# Binding the F29 helical face of a Bacteroidota coat protein

## The starting design and how it sits

The target is a coat protein from Bacteroidota, and the sequence shown may be only one domain of it. The binder is a 63-residue minibinder with three helices. Every structure here comes from computation, and so does every verdict on binding: these are forecasts, not laboratory measurements.

Target sequence: MVRTKGGISKDRINNDPAFVRTRENGSEFGHSANAGKMLRVAVRNMLMNAKDGRVTSRLTQLMGKIKNYDTTSVRGERKVAIGLADDDAKVLLKGFDFNNRALIGSVMFAPFTLDQVTGEIDFASLVTANDISHARGATHVSLQSAFLDLDFASGINAIEYSGKTNLTIDSTVTSATLTPAGVPAGSGNKIYLIMLEFFQEINGVQYSLKNGAYNVLAIVGVDSI

Starting binder sequence: MDDEDERIEKMLKRAESLYENGEPERAYRIVAKIFRMMNYDIDQFSGLSLDRLFDLIKAYLGD

The two are predicted to dock like this:
Amino acid sequence: MVRTKGGISKDRINNDPAFVRTRENGSEFGHSANAGKMLRVAVRNMLMNAKDGRVTSRLTQLMGKIKNYDTTSVRGERKVAIGLADDDAKVLLKGFDFNNRALIGSVMFAPFTLDQVTGEIDFASLVTANDISHARGATHVSLQSAFLDLDFASGINAIEYSGKTNLTIDSTVTSATLTPAGVPAGSGNKIYLIMLEFFQEINGVQYSLKNGAYNVLAIVGVDSI
Amino acid sequence: MDDEDERIEKMLKRAESLYENGEPERAYRIVAKIFRMMNYDIDQFSGLSLDRLFDLIKAYLGD
């Protein structure tokens, strides 16, 4: 039988006990999509220059995995906010790359520290030409951090950014300290991000390399994880 | 909105128009394609009405 209708009638589908599992799946899909939206909205300023064309679907699927850590709600009503109390769910969120063309683990090889009280990220020793994988033509890289509080139950968020540290791509030994402007307000999840943007300088003006195709935006910490 | 999300939005509007004009089978084929683009198995939603499937896609798009 070809399933061309997606359902027969609204009254039958909505009220038929045989479709309980289908209604549960629909509810949790909608919830997962909304949770992904909350995160994209919260980091919109960074995201517009460091994303791939499938970030919406990848986040929706990630949130679907995270809500599965909610063991207290009935099926169909599992929540990302409740699932994120589990440290394993926090590990799933930590390490998410908003741009699959530029994974932080494949781009940034310098060690860094994260102060989870202040959100400060410190690269104590950095040689950009050696420690940062970059596309041909890149002459400069900008580093920025963000410290986000996001309540996945309400969508309320606050975010604090560091300044952008612009570095020449060369063999100079340097350092970079990325200090958010403050601690974000709220009692949601604390989420820590790093962004790398690549530029080509021509006649003293820096232009985004390939419209940001190789820019990095990644979550590097979630709460105490 | 991503380029893929913009394409999905156009496809959803076409599917809604087909549904409103009495062509639900054509609308469903577009919806099935949308779910494949979102990397979801539409069979986990089998039995939902087209109206409900439209609502899921709108939630995905952030509407």

The binder lay against a mostly helical face of the target, with target F29 near the middle. Around F29 sat binder M38 at the end of helix 2, Y40 and F45 in the following loop, and L56 and Y60 on helix 3. Y40 also reached target T60 and Q61, F45 covered N25 and G26, and L48 rested on T22. At one edge, binder E4 formed a salt bridge with target R54, while D5 hydrogen-bonded to T56. Several loop residues used their backbones instead of their side chains: M38 and N39 bonded to Q61, Q44 to N25, S46 to T22 and, at the far end, G62 to K37.

Each step below changed one or more residues in the best design so far, called the baseline. A mutation was carried forward only if the new design was predicted to be better.

## The loop over N25, F29 and Q61

The first step was F45P, in the loop between helices 2 and 3. It underperformed the baseline in silico by a wide margin, and the baseline stayed as it was. F45 had packed on target N25, G26 and F29. With proline there, the model found no placement it could trust, so no new contacts can be read. A likely reason is the loss of a large aromatic side chain from an apolar part of the interface.

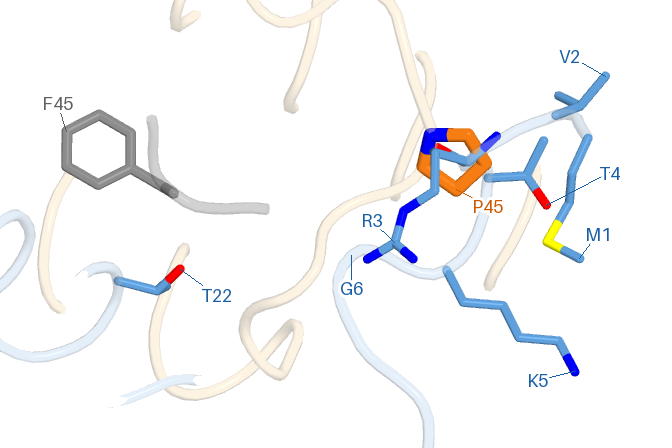
Close-up of F45P, with the variant laid onto the earlier design's pose, near target residues M1, R3 and T22; the old side chain is gray, the new one orange and the target's residues blue. These views use one predicted model apiece and draw its polar contacts as dashes; only those that persist from model to model count as bonds in the text.

The next step, Y40H, changed another aromatic residue in the same loop. Predicted binding was weaker, and the mutation was dropped. Y40 had spanned target F29, T60 and Q61, whereas H40 kept only F29. Histidine is smaller than tyrosine, which probably explains the lost reach.

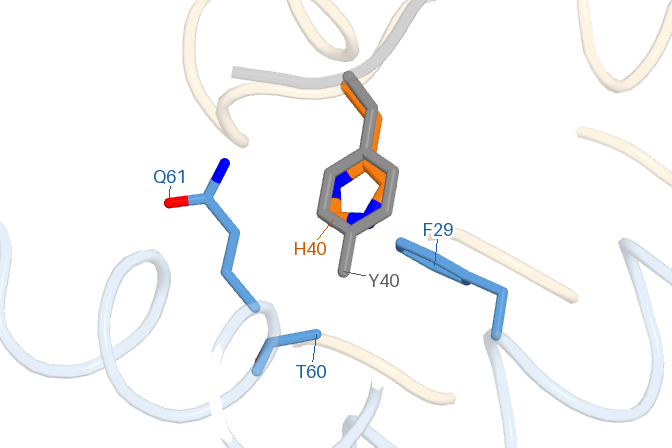
Close-up of Y40H beside target residues F29, T60 and Q61.

## Helix 3 and the loop leading into it

A59I altered a helix 3 residue near target G30 and A33. The modelled interface improved greatly, and I59 joined the baseline. The original alanine had made only marginal contact with G30 and A33, while isoleucine packed firmly on G30. Binder L48 also gained a contact with target R23. The larger apolar side chain probably covers more of the surface around G30.

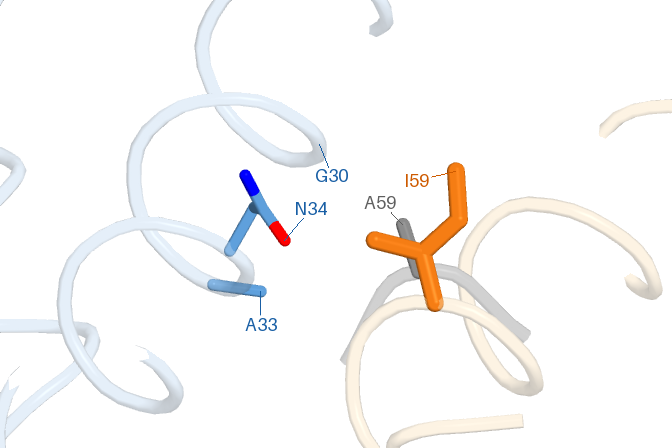
Close-up of A59I beside target residues G30, A33 and N34.

S46A removed a hydroxyl group from the loop before helix 3. The predicted effect was close to nil, so the baseline did not change. Residue 46 bonded to target T22 through its backbone, and alanine kept that bond. The serine side chain had no listed contact to lose, which fits the flat result.

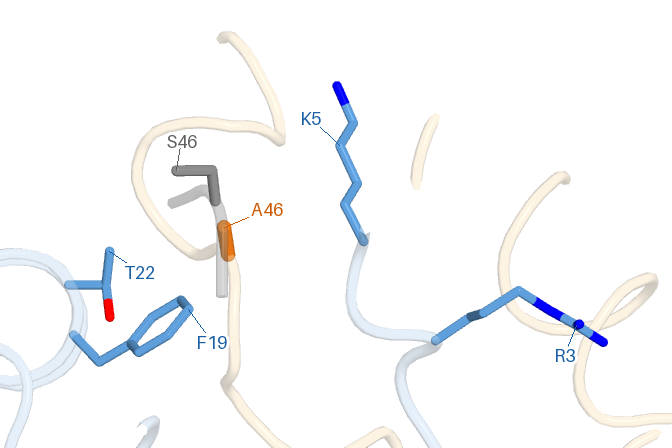
Close-up of S46A beside target residues R3, F19 and T22.

The following step combined M1S + L56M + I59A, the last of these restoring the original alanine. In silico the trio performed about as well as the baseline, and none of it was kept. M56 still packed on target G26 and F29, as L56 had, which suits another sizeable apolar side chain. A59 lost its hold on G30, S1 had no steady contact, and contacts made by D2 and L48 disappeared as well. Given the large gain from A59I alone, the contacts do not explain why this combination held level.

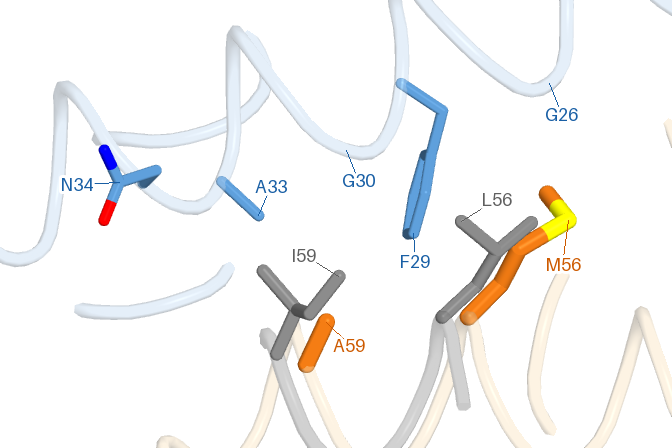
Close-up of L56M and I59A beside target residues G26, F29 and G30.

Next came S46V + L48I + L56A, two loop changes and one on helix 3. Predicted binding was far weaker, and the baseline stood. Before the change, S46 held T22 through its backbone, L48 packed on T22 and R23, and L56 covered G26 and F29. The triple mutant had no dependable modelled placement, so the fate of those contacts is unknown. Shrinking L56 to alanine may have cost apolar cover, but the step cannot separate the three mutations.

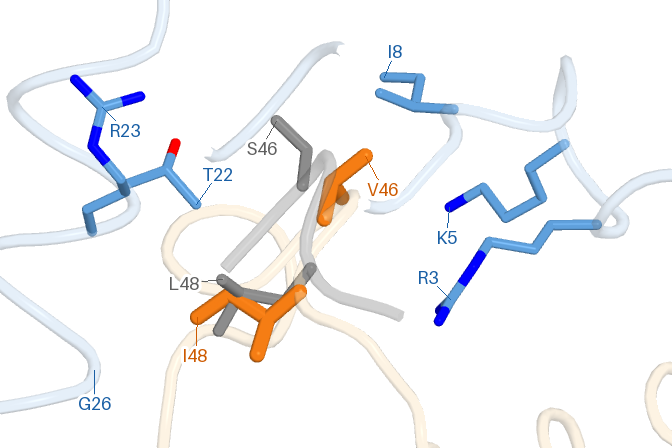
Close-up of L48I and S46V beside target residues T22, R23 and G26.

## The N-terminus and the loop at N25 and T22

D2T + P24S + Q44M touched three separate places: the N-terminus, helix 2 and the loop near target N25. Together they outperformed the baseline in silico, and all three were carried forward. D2 had packed on target G53 and hydrogen-bonded to the backbones of V55 and T56. T2 instead packed on K51 and G53 and bonded to the backbone of G53. Position 24 had no steady target contact before or after. Residue 44 kept its backbone bond to N25, and M44 added side-chain packing there. That extra packing may have helped, but the gain belongs to the set, not to any one mutation.

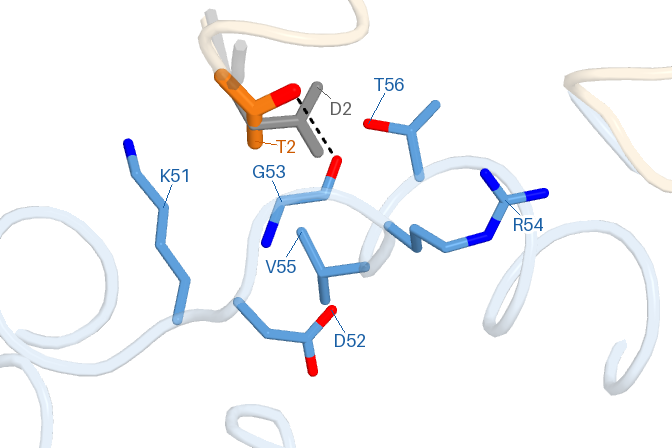
Close-up of D2T beside target residues K51, G53 and V55.

S46N returned to the loop residue facing T22. Its predicted binding was practically level with the baseline, which remained in place. The backbone bond to T22 survived, and the longer asparagine side chain also packed on target R3. That added contact brought no predicted benefit, perhaps because it lies at the margin of the interface.

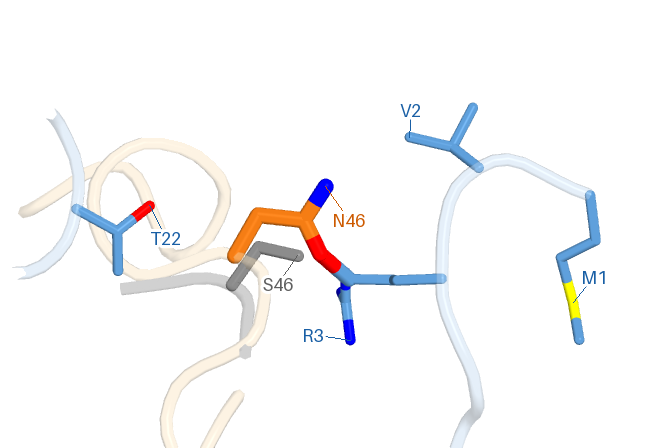
Close-up of S46N beside target residues R3 and T22.

## The apolar cover over F29

L56H placed a polar ring on helix 3 where leucine had faced target G26 and F29. The modelled interface deteriorated badly, and L56 was retained. H56 still packed on both target residues, but the surroundings changed. Binder F35 lost F29, N39 lost its backbone bond to Q61, and Y40 lost T60, while new contacts appeared at target T4, K10 and I13. Histidine's polarity probably suits this apolar spot poorly.

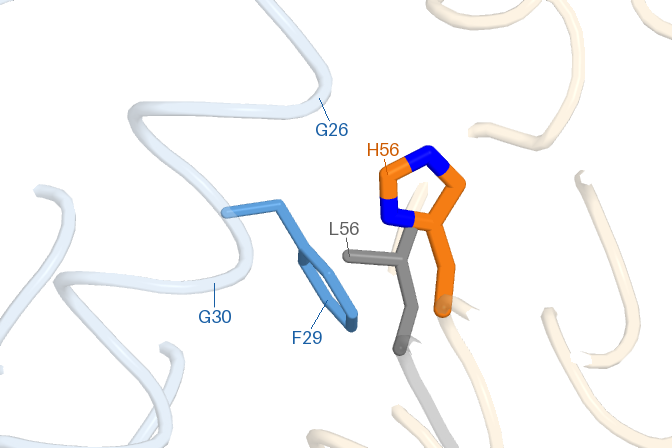
Close-up of L56H beside target residues G26, F29 and G30.

F35D + N39G + R52M spread its changes over helix 2, the next loop and helix 3. The combination fell far short of the baseline in predicted binding and was discarded. F35 had packed on target F29. N39 had bonded to R54 through its side chain and to Q61 through its backbone, while R52 had only grazed G26 and S27. No trustworthy arrangement emerged for the mutant. A charged aspartate in place of an aromatic ring beside F29 is a plausible cause, though the other two changes may have contributed.

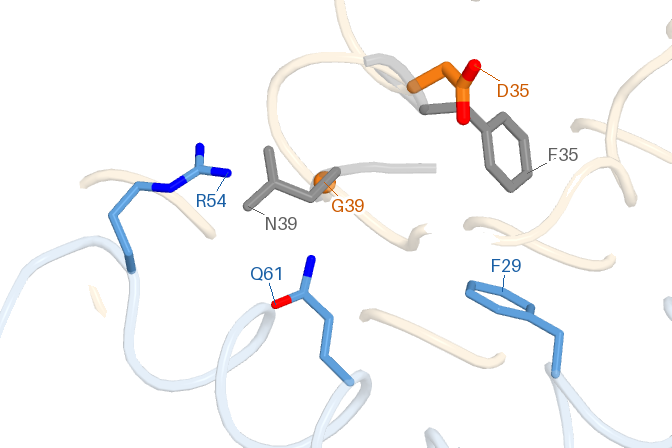
Close-up of N39G and F35D beside target residues F29, R54 and Q61.

F35Q tested that helix 2 position by itself. The predicted effect was strongly negative, and F35 stayed. Q35 made no steady contact with the target, so the packing on F29 was gone. Binder F45 also lost N25 and G26, and M44 lost its backbone bond to N25; a new contact between Y60 and A33 did not make up for this. Swapping an apolar aromatic for a polar amide probably weakened the cover over F29.

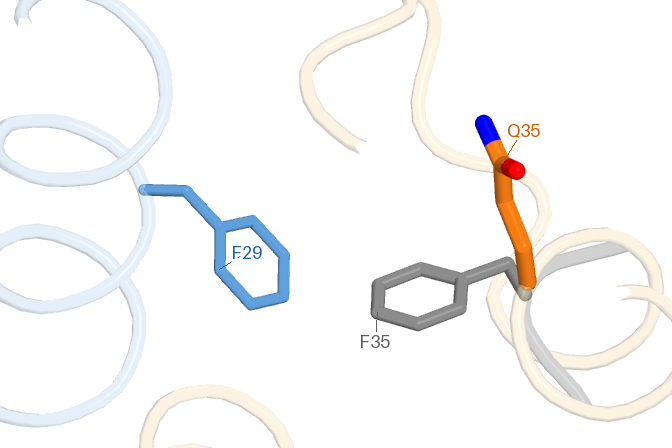
Close-up of F35Q beside target residue F29.

L56S cut the helix 3 leucine down to a small polar residue. It did much worse than the baseline in silico, leaving L56 in place. S56 still touched F29 but no longer packed on G26. Less apolar surface at this position is the likely reason.

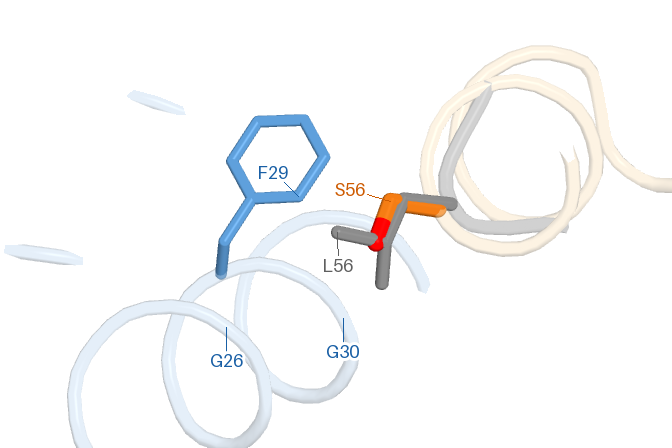
Close-up of L56S beside target residues G26, F29 and G30.

F35S + L53F + G62Q paired another change at F35 with two on helix 3 and the C-terminal loop. Predicted binding dropped sharply, and the baseline was unchanged. At the C-terminal end there were gains: Q62 packed on and hydrogen-bonded to target K37, its backbone bonded to R40, and binder D63 formed a salt bridge with R40. Position 53 had no steady contact either way. S35, however, lost F29, and contacts from M37 to R54 and F45 to N25 vanished. The lost aromatic packing probably outweighed the new polar contacts, although the mutations were not separated.

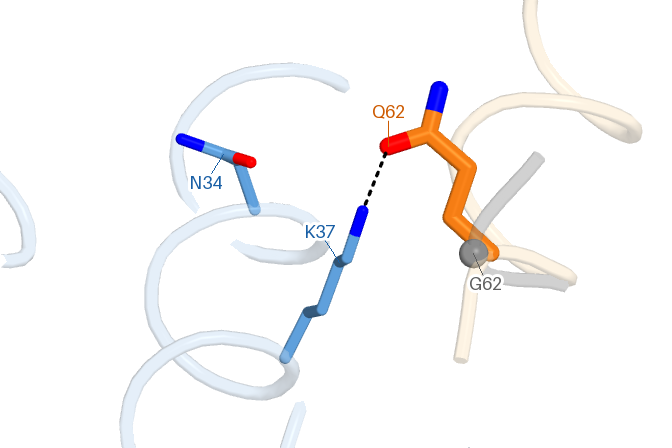
Close-up of G62Q beside target residues N34 and K37.

## The polar edge and helix 3 near S57

E4Q + M38I + M44Q changed helix 1, the end of helix 2 and the loop at N25. The set was predicted to bind far more weakly, and all three mutations were rejected. The binder took up a different pose. E4 had formed a salt bridge with target R54; Q4, which has no charge, packed on T22 instead. I38 still packed on F29, while Q44 traded its contacts with N25 for a hydrogen bond to K37. Losing the charge pair may have mattered, but the shared change of pose prevents a firm assignment.

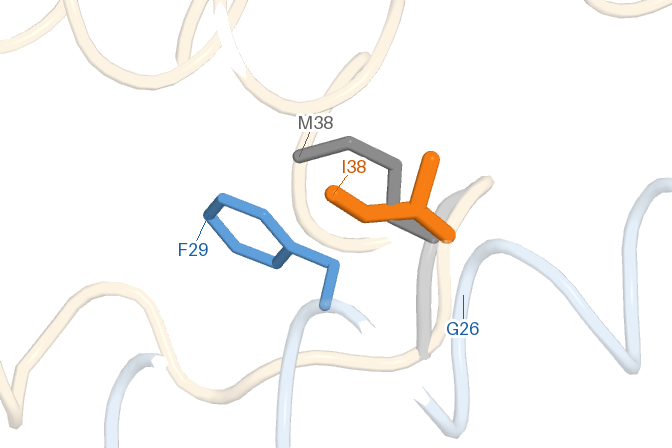
Close-up of M38I, with the old binder laid onto the new pose, beside target residues G26 and F29.

Y60H exchanged one aromatic residue for another on helix 3. Predicted binding was stronger, and H60 entered the baseline. Y60 had packed on target F29, T56, S57 and T60 and bonded to the backbone of S57. H60 kept all of that packing and formed hydrogen bonds with S57 and T60. Nearby, E4 gained contacts with G53, R54 and S57. Histidine is both aromatic and polar, which probably suits a site that mixes F29 with hydroxyl-bearing residues.

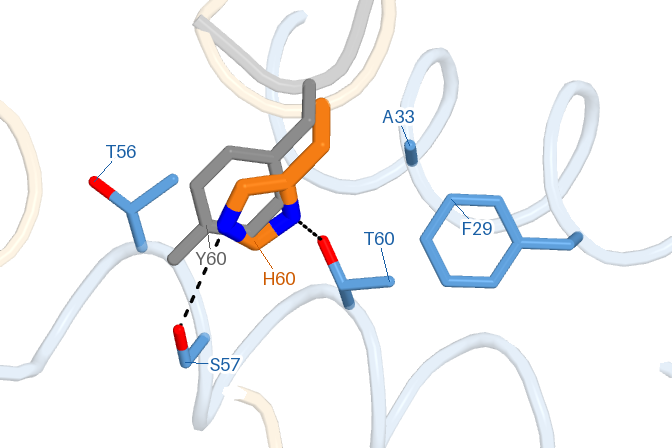
Close-up of Y60H beside target residues F29, S57 and T60.

L56P put proline into helix 3 at the residue covering G26 and F29. Its predicted performance collapsed relative to the baseline, and L56 remained. The model gave no reliable position for the mutant, so its contacts cannot be compared. Proline tends to disrupt helices, and it is also a smaller apolar group than leucine; either could explain the loss.

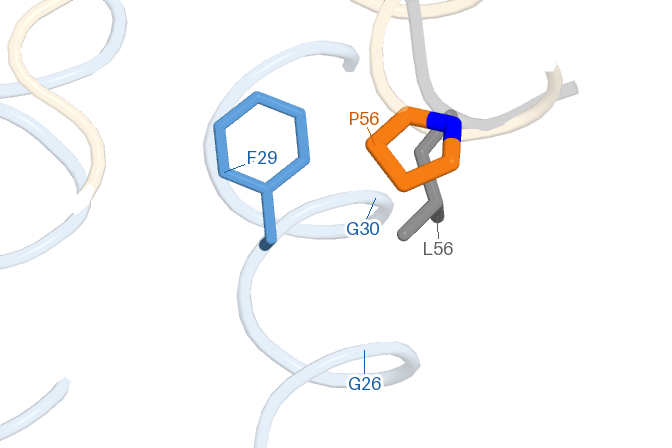
Close-up of L56P, with the variant laid onto the earlier design's pose, beside target residues G26, F29 and G30.

## What this target wants from a binder

The best design overall was therefore the baseline carrying D2T, P24S, Q44M, A59I and Y60H. Its predicted binding was far stronger than that of the starting design, and its modelled interface was confident.

Final binder sequence: MTDEDERIEKMLKRAESLYENGESERAYRIVAKIFRMMNYDIDMFSGLSLDRLFDLIKIHLGD

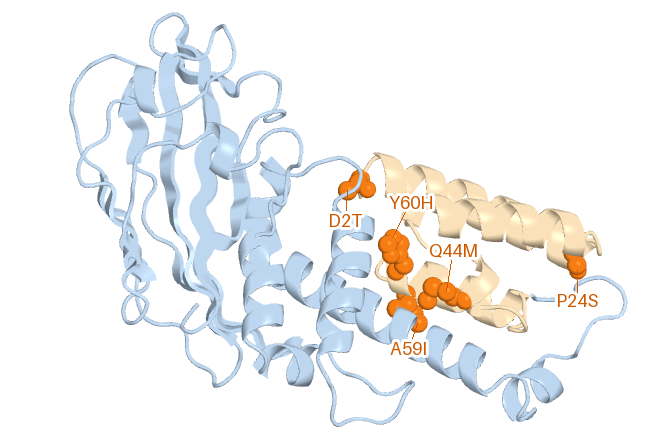
The whole final complex, with the target in pale blue, the binder in pale orange and the side chains that differ from the start shown as orange spheres.

The predictions favor a broad apolar cover over target F29 and its neighbors. Binder positions 35 and 45 should stay aromatic: polar replacements at 35 and proline at 45 were all forecast to be costly. Position 56 favors a sizeable apolar side chain. Leucine served well and methionine was tolerated in a combination, whereas histidine, serine and proline each did badly alone. Alanine also appeared in a failed set, though its own share is uncertain. Isoleucine at 59 is favored for packing on G30, with the caveat that one combination lacking it held level.

Aromatic residues are not interchangeable here. Tyrosine is preferred at 40, where it reaches T60 and Q61, while histidine is preferred at 60, among T56, S57 and T60. At 46, alanine and asparagine matched serine, as expected where the backbone makes the key bond to T22. Methionine at 44 and threonine at 2 came as part of a favorable set, so their separate values remain open.

At the polar edge, an acidic residue at 4 looks worth keeping opposite R54, though it was replaced only alongside other mutations. Above all, the predictions advise against giving up apolar contact with F29 in exchange for extra polar contacts at the rim.